# A nanobody against a CopG family ribbon-helix-helix protein

The target is a CopG family ribbon-helix-helix protein from Gammaproteobacteria.

Target sequence: MGHPKDWKYLRLKIDEDLIEQIDNIANTRGEQKADVVGETVDHLVQSRADGSASKRYFSSPESAAYKGIWIKPETYKTVCMLSDTDDQNPSRVIYTAIVRFLEDPSAK

Starting nanobody, numbered sequentially along the chain: QVQLVETGGGLVQPGGSLRLSCAASGFNFNIFYMGWARQVPGKGLEWVSYISDDGTAKYQSSVKGRFTISRDNAKSTVYLQMNSLKPEDTAVYYCARLLPYKIGGNIKVYFAYWGQGTQVTVSS

Predicted complex (target, then binder):
């Protein structure tokens, strides 16, 4: 559960169920939650590289609570690149990455 | 609007050198990975080199030791110094804006946007 001091702490508006699914994947794989979040962002970029992903972004539900999440520096850099490329805020990039990853049975 | 403008191509003899420049505008240059790809006649597009936002460079094996990528964030410019040029380096060279991602612990790059290219010809 370590988070070195150069990691980014973000508050992400997201359904508890989605965070629990990410936690379950991390536990099953023996990885940290931050590693799985990094995989979701990598999956989003990869799906663009192979032409399989829509550029459409999702919005979290208005009623969803904010959850704190630690983001590795390399993941955050990629999020910022997507944010600038697609004109979407970083939280929406991460939310969409998580949703797309969990929708894709081949990614898990 | 995103623009990438390559310059510095030309005709050179084997063993010679060229320096390519790529002037970037219309985006936050400092946060992006940048790179070079080339279109060899009769072949598809192949990556040549890329450089991370903090200056870490990677090279395709066929050019490693001969080519050097660098960037100047103050000028929003990326460079490719090409030394010991060979006829097989003949290609149109494209500057590109990249997105990195990992597969199985290996870093890959997606060429998200690229310019019109500059011709490099290495010929006796």
């Amino acid at each position: 559960m370590g988070h070195p001091k150069d990691w980014k702490y973000l508050r992400l508006k997201i359904d508890e169920d989605l965070i629990e699914q990410i936690d379950n994947i991390a536990n099953t794989r023996g990885e940290q939650k931050a590693d799985v979040v990094g995989e979701t962002v990598d999956h989003l970029v990869q799906s663009r590289a192979d032409g399989s992903a829509s550029k459409r972004y999702f919005s979290s539900p208005e009623s969803a609570a904010y959850k704190g999440i630690w983001i590795k520096p390399e993941t955050y850099k990629t999020v910022c690149m997507l944010s600038d490329t697609d004109d979407q805020n970083p939280s929406r990039v991460i939310y969409t990455a998580i949703v797309r990853f969990l929708e894709d049975p081949s990614a898990k | 609007q995103v623009q990438l403008v390559e310059t510095g191509g030309g005709l050179v003899q084997p063993g010679g050198s060229l320096r390519l420049s790529c002037a970037a505008s219309g985006f936050n240059f400092n946060i992006f990975y940048m790179g070079w790809a080339r279109q060899v006649p009769g072949k598809g597009l192949e990556w040549v080199s890329y450089i991370s936002d903090d200056g870490t460079a990677k090279y395709q094996s066929s050019v490693k030791g001969r080519f050097t990528i660098s960037r100047d964030n103050a000028k929003s410019t990326v460079y490719l110094q090409m030394n010991s040029l060979k006829p097989e380096d003949t290609a149109v060279y494209y500057c590109a804006r990249l997105l990195p991602y990992k597969i199985g612990g290996n870093i890959k790059v997606y060429f998200a946007y690229w310019g019109q290219g500059t011709q490099v010809t290495v010929s006796s």

All structures and effects on binding described here are computed predictions, not measurements.

## CDR3 and the target helices

The first mutant changes leucine 99 to isoleucine in CDR3, the nanobody's third binding loop, and predicted binding is improved. Leucine rests against target Val45 and Met81. Isoleucine, which branches closer to the backbone, keeps both and also reaches Leu82, suggesting a better fit to this hydrophobic patch. Elsewhere, binder Tyr110 gains contact with target Val45, binder Arg97 forms a salt bridge with target Asp84, and binder Tyr33 leaves Met81. This mutant becomes the incumbent, the best design so far and the basis for the next replacement.

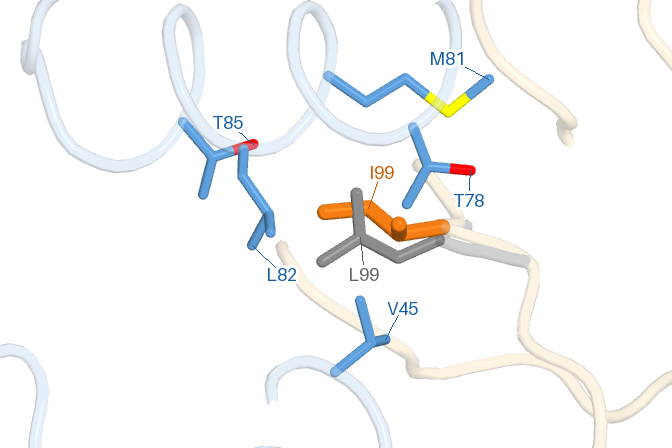
Leucine 99 to isoleucine, with the old side chain in gray, the new one in orange, and target Val45, Thr78, Met81, Leu82 and Thr85 in blue. Throughout, dashed lines are the polar contacts of just the one model drawn; the text follows the consensus of the predictions, so the two can differ.

Changing isoleucine 99 to phenylalanine makes predicted binding much weaker. The ring keeps isoleucine's partners and adds target Thr85, but the binder loses the Arg97 salt bridge and the contact of Tyr110 with target Val45. The larger side chain may make room for itself at its neighbors' expense. Ile99 stays.

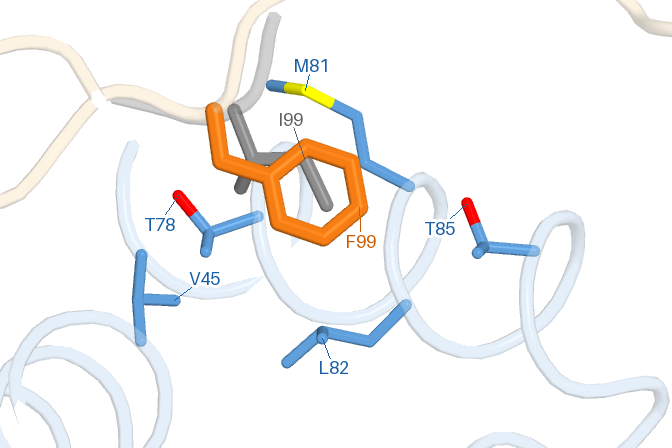
Isoleucine 99 to phenylalanine, beside target Val45, Met81, Leu82 and Thr85.

Farther along CDR3, isoleucine 103 to leucine leaves predicted binding essentially unchanged. Either side chain lies against target Gln46, which seems indifferent to where the branch falls. The incumbent keeps Ile103.

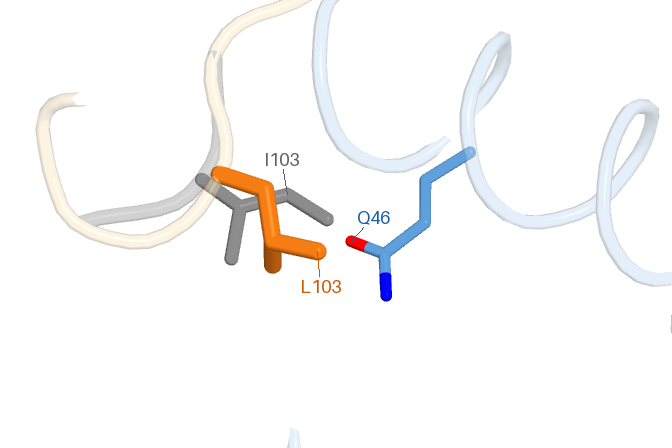
Isoleucine 103 to leucine, next to target Gln46.

Proline 100 to valine, also in CDR3, is expected to reduce affinity sharply. Proline sits against target Met81. With valine, the nanobody adopts a different pose, in which residue 100 touches target Gln46 and their backbones share a hydrogen bond. Proline's ring restricts the backbone, so it may hold the loop in a shape that valine cannot maintain. The mutant is set aside.

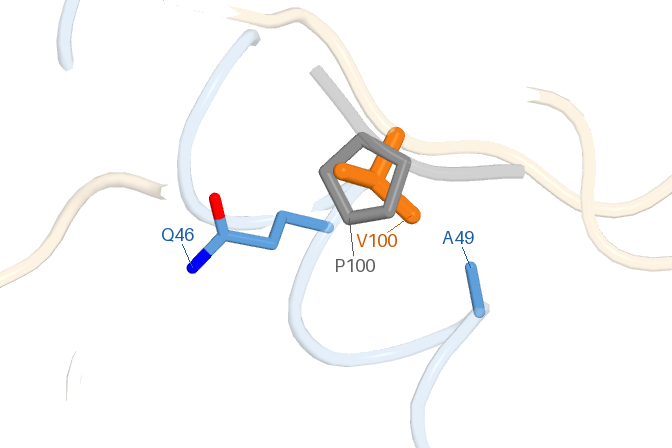
Proline 100 to valine near target Gln46 and Ala49, with the earlier binder overlaid on the mutant's pose.

## CDR2 near target Lys77

With aspartate 54 to glutamate in CDR2, the modelled interaction is about as strong as before. Aspartate has no consistent partner, while the longer glutamate forms a salt bridge with target Lys77, and binder Tyr33 regains target Met81. A salt bridge can cost as much in lost hydration and flexibility as it returns, which may be the case here. Asp54 is retained.

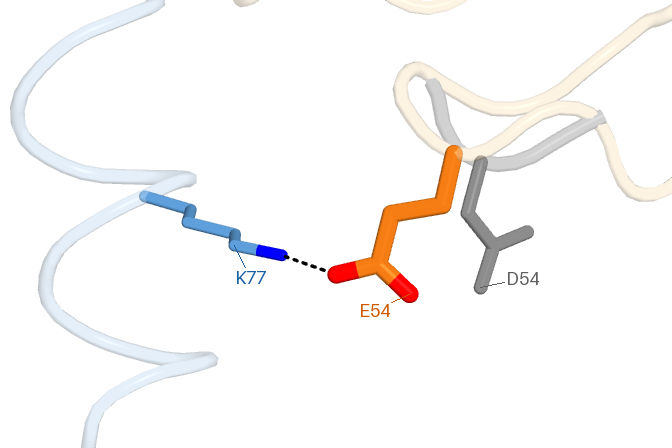
Aspartate 54 to glutamate, with target Lys77.

## The middle of CDR3

Tyrosine 101 to valine is strongly disfavored by the calculation. The tyrosine lies along a target helix, covering Asp42, Val45, Gln46 and Ala49. The mutant cannot be placed reliably on the target, so its contacts are unknown, but a short, branched side chain probably cannot span those helical turns. The incumbent stands.

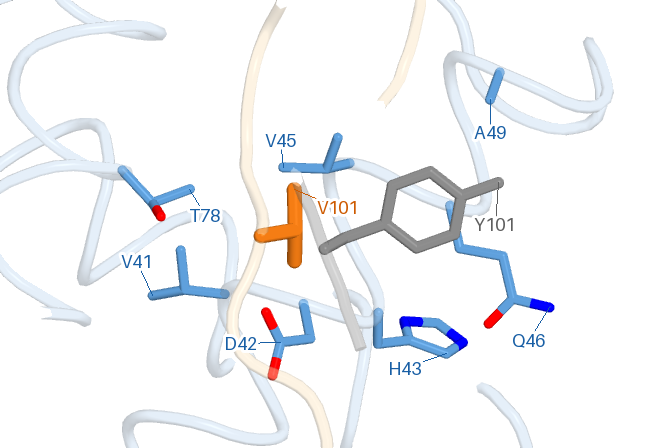
Tyrosine 101 to valine, overlaid on the incumbent's pose near target Asp42, Val45, Gln46 and Ala49.

When the replacement is tyrosine 101 to histidine, predicted binding is reduced, though less severely. Histidine still meets target Asp42, Val45 and Gln46, and adds a hydrogen bond to Gln46, but it no longer reaches Ala49. The new bond apparently does not compensate for a smaller, more polar ring, and Tyr101 remains.

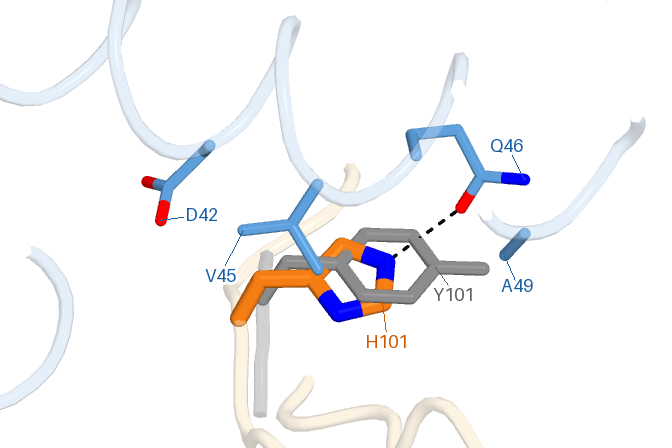
Tyrosine 101 to histidine, alongside target Asp42, Val45, Gln46 and Ala49.

The modelled interaction gets far weaker with proline 100 to serine. Whereas proline contacts target Met81, the serine mutant has no dependable bound arrangement to inspect. Serine offers neither a nonpolar ring nor a constrained backbone, and either loss could matter. It is not carried forward.

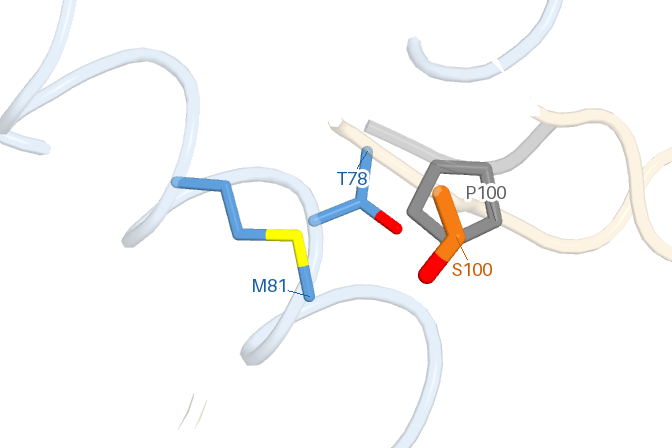
Proline 100 to serine, overlaid on the incumbent's pose beside target Thr78 and Met81.

Tyrosine 101 to phenylalanine is expected to leave affinity about the same. Phenylalanine covers target Asp42, Val45, Gln46 and Ala49 just as tyrosine does. Taken with valine and histidine, this suggests that the helix needs a broad, six-membered aromatic ring and gains little from the hydroxyl. The incumbent keeps its tyrosine.

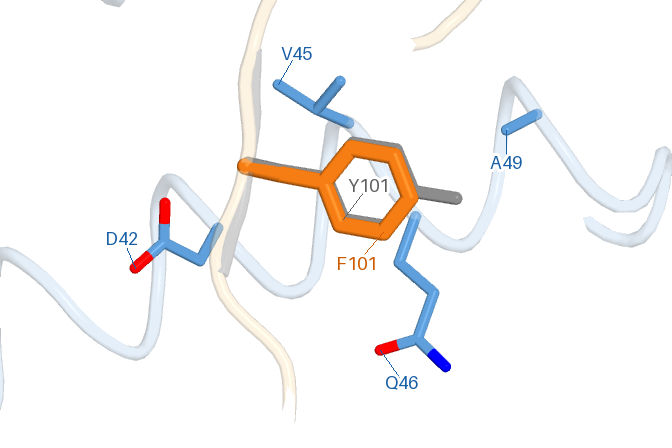
Tyrosine 101 to phenylalanine, with target Asp42, Val45, Gln46 and Ala49.

## CDR1 near target Met81 and Asp84

In CDR1, asparagine 28 to isoleucine is neither favored nor disfavored by the calculation. Asparagine only grazes target Asp84, and isoleucine finds no lasting partner. At this edge of the interface, a hydrophobic side chain seems to have nothing to bury itself against. Asn28 stays.

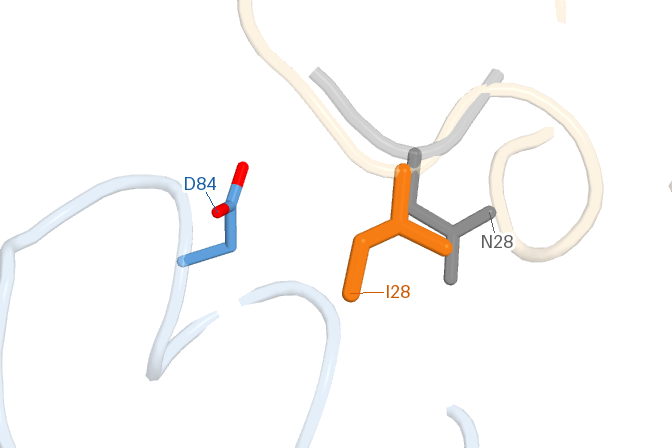
Asparagine 28 to isoleucine, near target Asp84.

Changing phenylalanine 32 to methionine in the same loop makes little difference to predicted binding. Phenylalanine touches target Met81 and Asp84. Methionine keeps only Met81, which binder Tyr33 now contacts again. A flexible nonpolar chain appears able to stand in for the ring, but it brings no advantage, so Phe32 is kept.

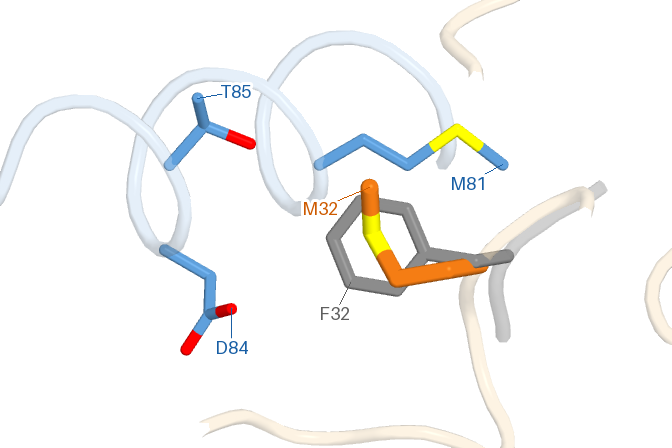
Phenylalanine 32 to methionine, beside target Met81, Asp84 and Thr85.

## CDR3 from target Gln46 to Thr85

After isoleucine 103 to serine, predicted binding is practically unchanged. Isoleucine leans on target Gln46, whereas the small, polar serine only brushes it. Since leucine and serine are both tolerated, this contact probably contributes little. The incumbent is retained.

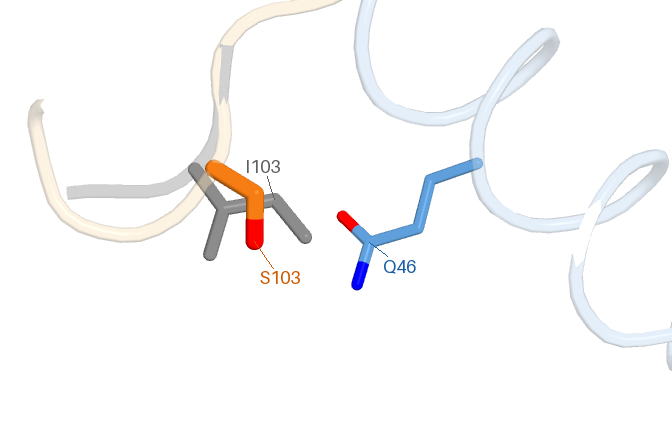
Isoleucine 103 to serine, next to target Gln46.

Proline 100 to tyrosine greatly reduces predicted binding. No reliable pose emerges to show what, if anything, replaces proline's contact with target Met81. Branched, small polar and aromatic replacements have all fared poorly here, which points to proline's backbone geometry more than to size or polarity. Pro100 remains.

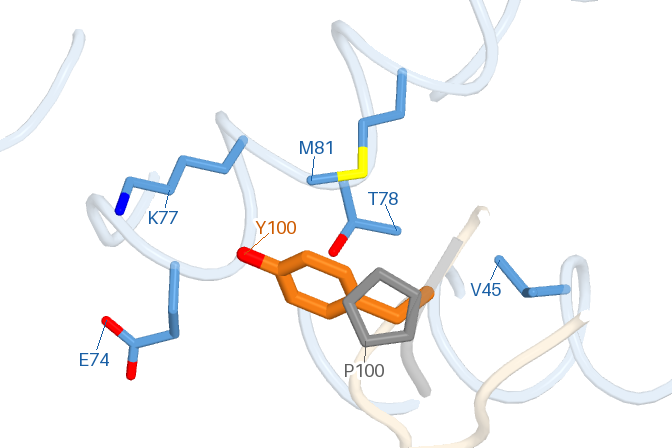
Proline 100 to tyrosine, overlaid on the incumbent's pose among target Val45, Glu74, Lys77, Thr78 and Met81.

Near the end of CDR3, alanine 112 to aspartate is expected to enhance affinity. Alanine's methyl group scarcely reaches target Thr85, while aspartate forms a hydrogen bond with it. A carboxylate is a good acceptor for a threonine hydroxyl, which plausibly explains the gain. Binder Tyr33 also returns to target Met81, while binder Arg97 loses its salt bridge to target Asp84 and binder Ile99 loses target Leu82. Neither lost contact therefore seems essential. This mutant, carrying both Ile99 and Asp112, becomes the incumbent.

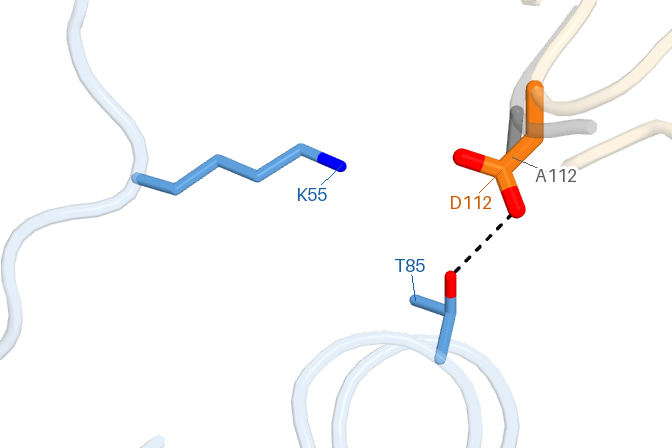
Alanine 112 to aspartate, with target Lys55 and Thr85.

## CDR1 and CDR3 around target Met81, Asp42 and Val45

Predicted binding is much weaker for tyrosine 33 to glycine in CDR1. Tyrosine touches target Met81, while glycine makes no persistent contact, and the salt bridge from binder Arg97 to target Asp84 reappears. The lost contact alone hardly explains the drop, since it has come and gone in other mutants without a matching effect. The ring may support neighboring loops, or glycine may loosen the backbone. Tyr33 is kept.

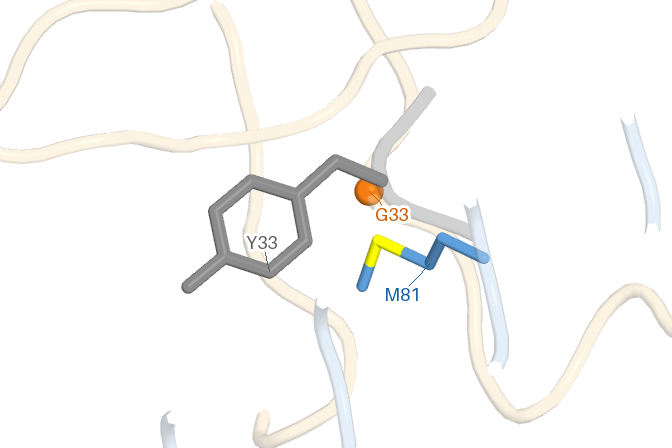
Tyrosine 33 to glycine, beside target Met81.

Back in CDR3, lysine 102 to histidine leaves the modelled interaction much as it was. Both residues form a hydrogen bond to target Asp42 through their backbone, which is probably why the side chain can change without consequence. The incumbent keeps Lys102.

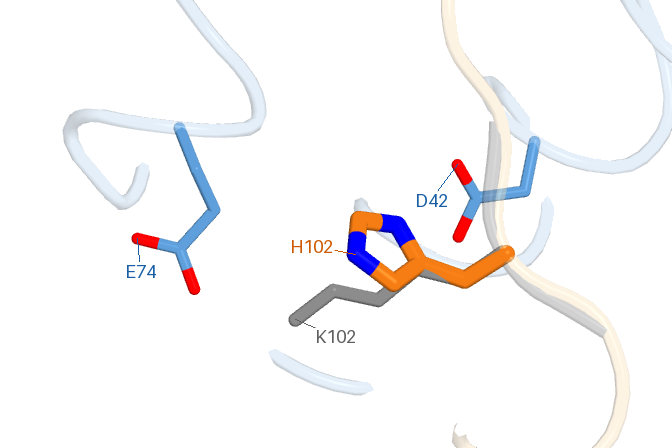
Lysine 102 to histidine, near target Asp42 and Glu74.

Isoleucine 99 to leucine, which restores the starting residue with Asp112 now present, is heavily disfavored by the calculation. Both isomers touch target Val45 and Met81, so their direct partners do not explain the difference. However, binder Tyr110 loses target Val45, a contact also missing with phenylalanine at 99 and in the starting design. Isoleucine may therefore help by letting Tyr110 settle against the helix. Ile99 stays.

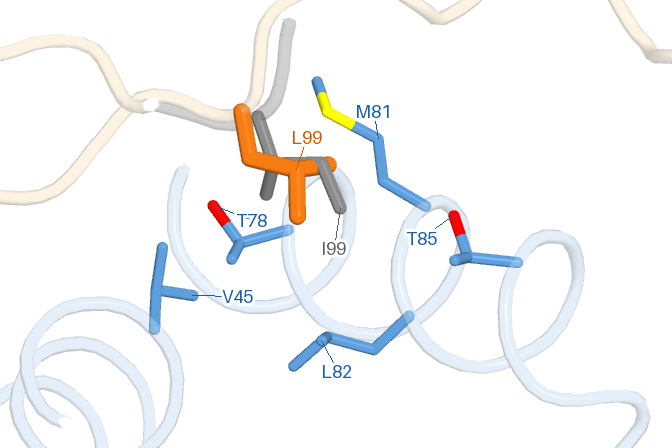
Isoleucine 99 to leucine, among target Val45, Thr78, Met81, Leu82 and Thr85.

## The whole interface

The best design overall carries leucine 99 to isoleucine and alanine 112 to aspartate. Its predicted binding is much stronger than that of the starting nanobody, and its interface is modelled with confidence.

Final sequence: QVQLVETGGGLVQPGGSLRLSCAASGFNFNIFYMGWARQVPGKGLEWVSYISDDGTAKYQSSVKGRFTISRDNAKSTVYLQMNSLKPEDTAVYYCARLIPYKIGGNIKVYFDYWGQGTQVTVSS

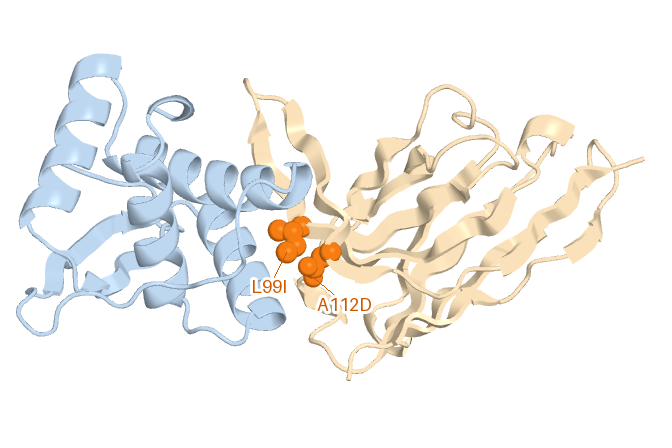
The final complex, with the target in pale blue, the binder in pale orange, and side chains that differ from the start as orange spheres.

The predictions favor a binder that covers target Val45 and Met81 with closely fitting nonpolar side chains. On the binder, that means isoleucine at 99, proline at 100, and tyrosine or phenylalanine at 101 to lie along the target helix from Asp42 to Ala49. Binder Tyr110 extends this surface over target Val45, Arg48 and Ala49. Binder Ile31, Phe32 and Tyr33 gather around target Met81, with methionine acceptable at 32 and tyrosine worth preserving at 33.

Around that core, the predictions favor aspartate over alanine at binder position 112, where it forms a hydrogen bond to target Thr85. The final model also has hydrogen bonds from binder Arg97 to target Thr85 and from the backbones of binder Asn28 and Lys102 to target Asp84 and Asp42, respectively. Binder Asp53 forms a salt bridge with target Lys77. Binder positions 31, 53, 97 and 110 are never varied, so their roles rest on contacts alone, while 28, 54, 102 and 103 tolerate the replacements tried.

For predicted affinity, the binder changes to avoid are leucine or phenylalanine at 99, loss of proline at 100, a smaller side chain such as valine or histidine at 101, and glycine at 33. In these calculations, an extra hydrogen bond or salt bridge does not make up for disturbing that core.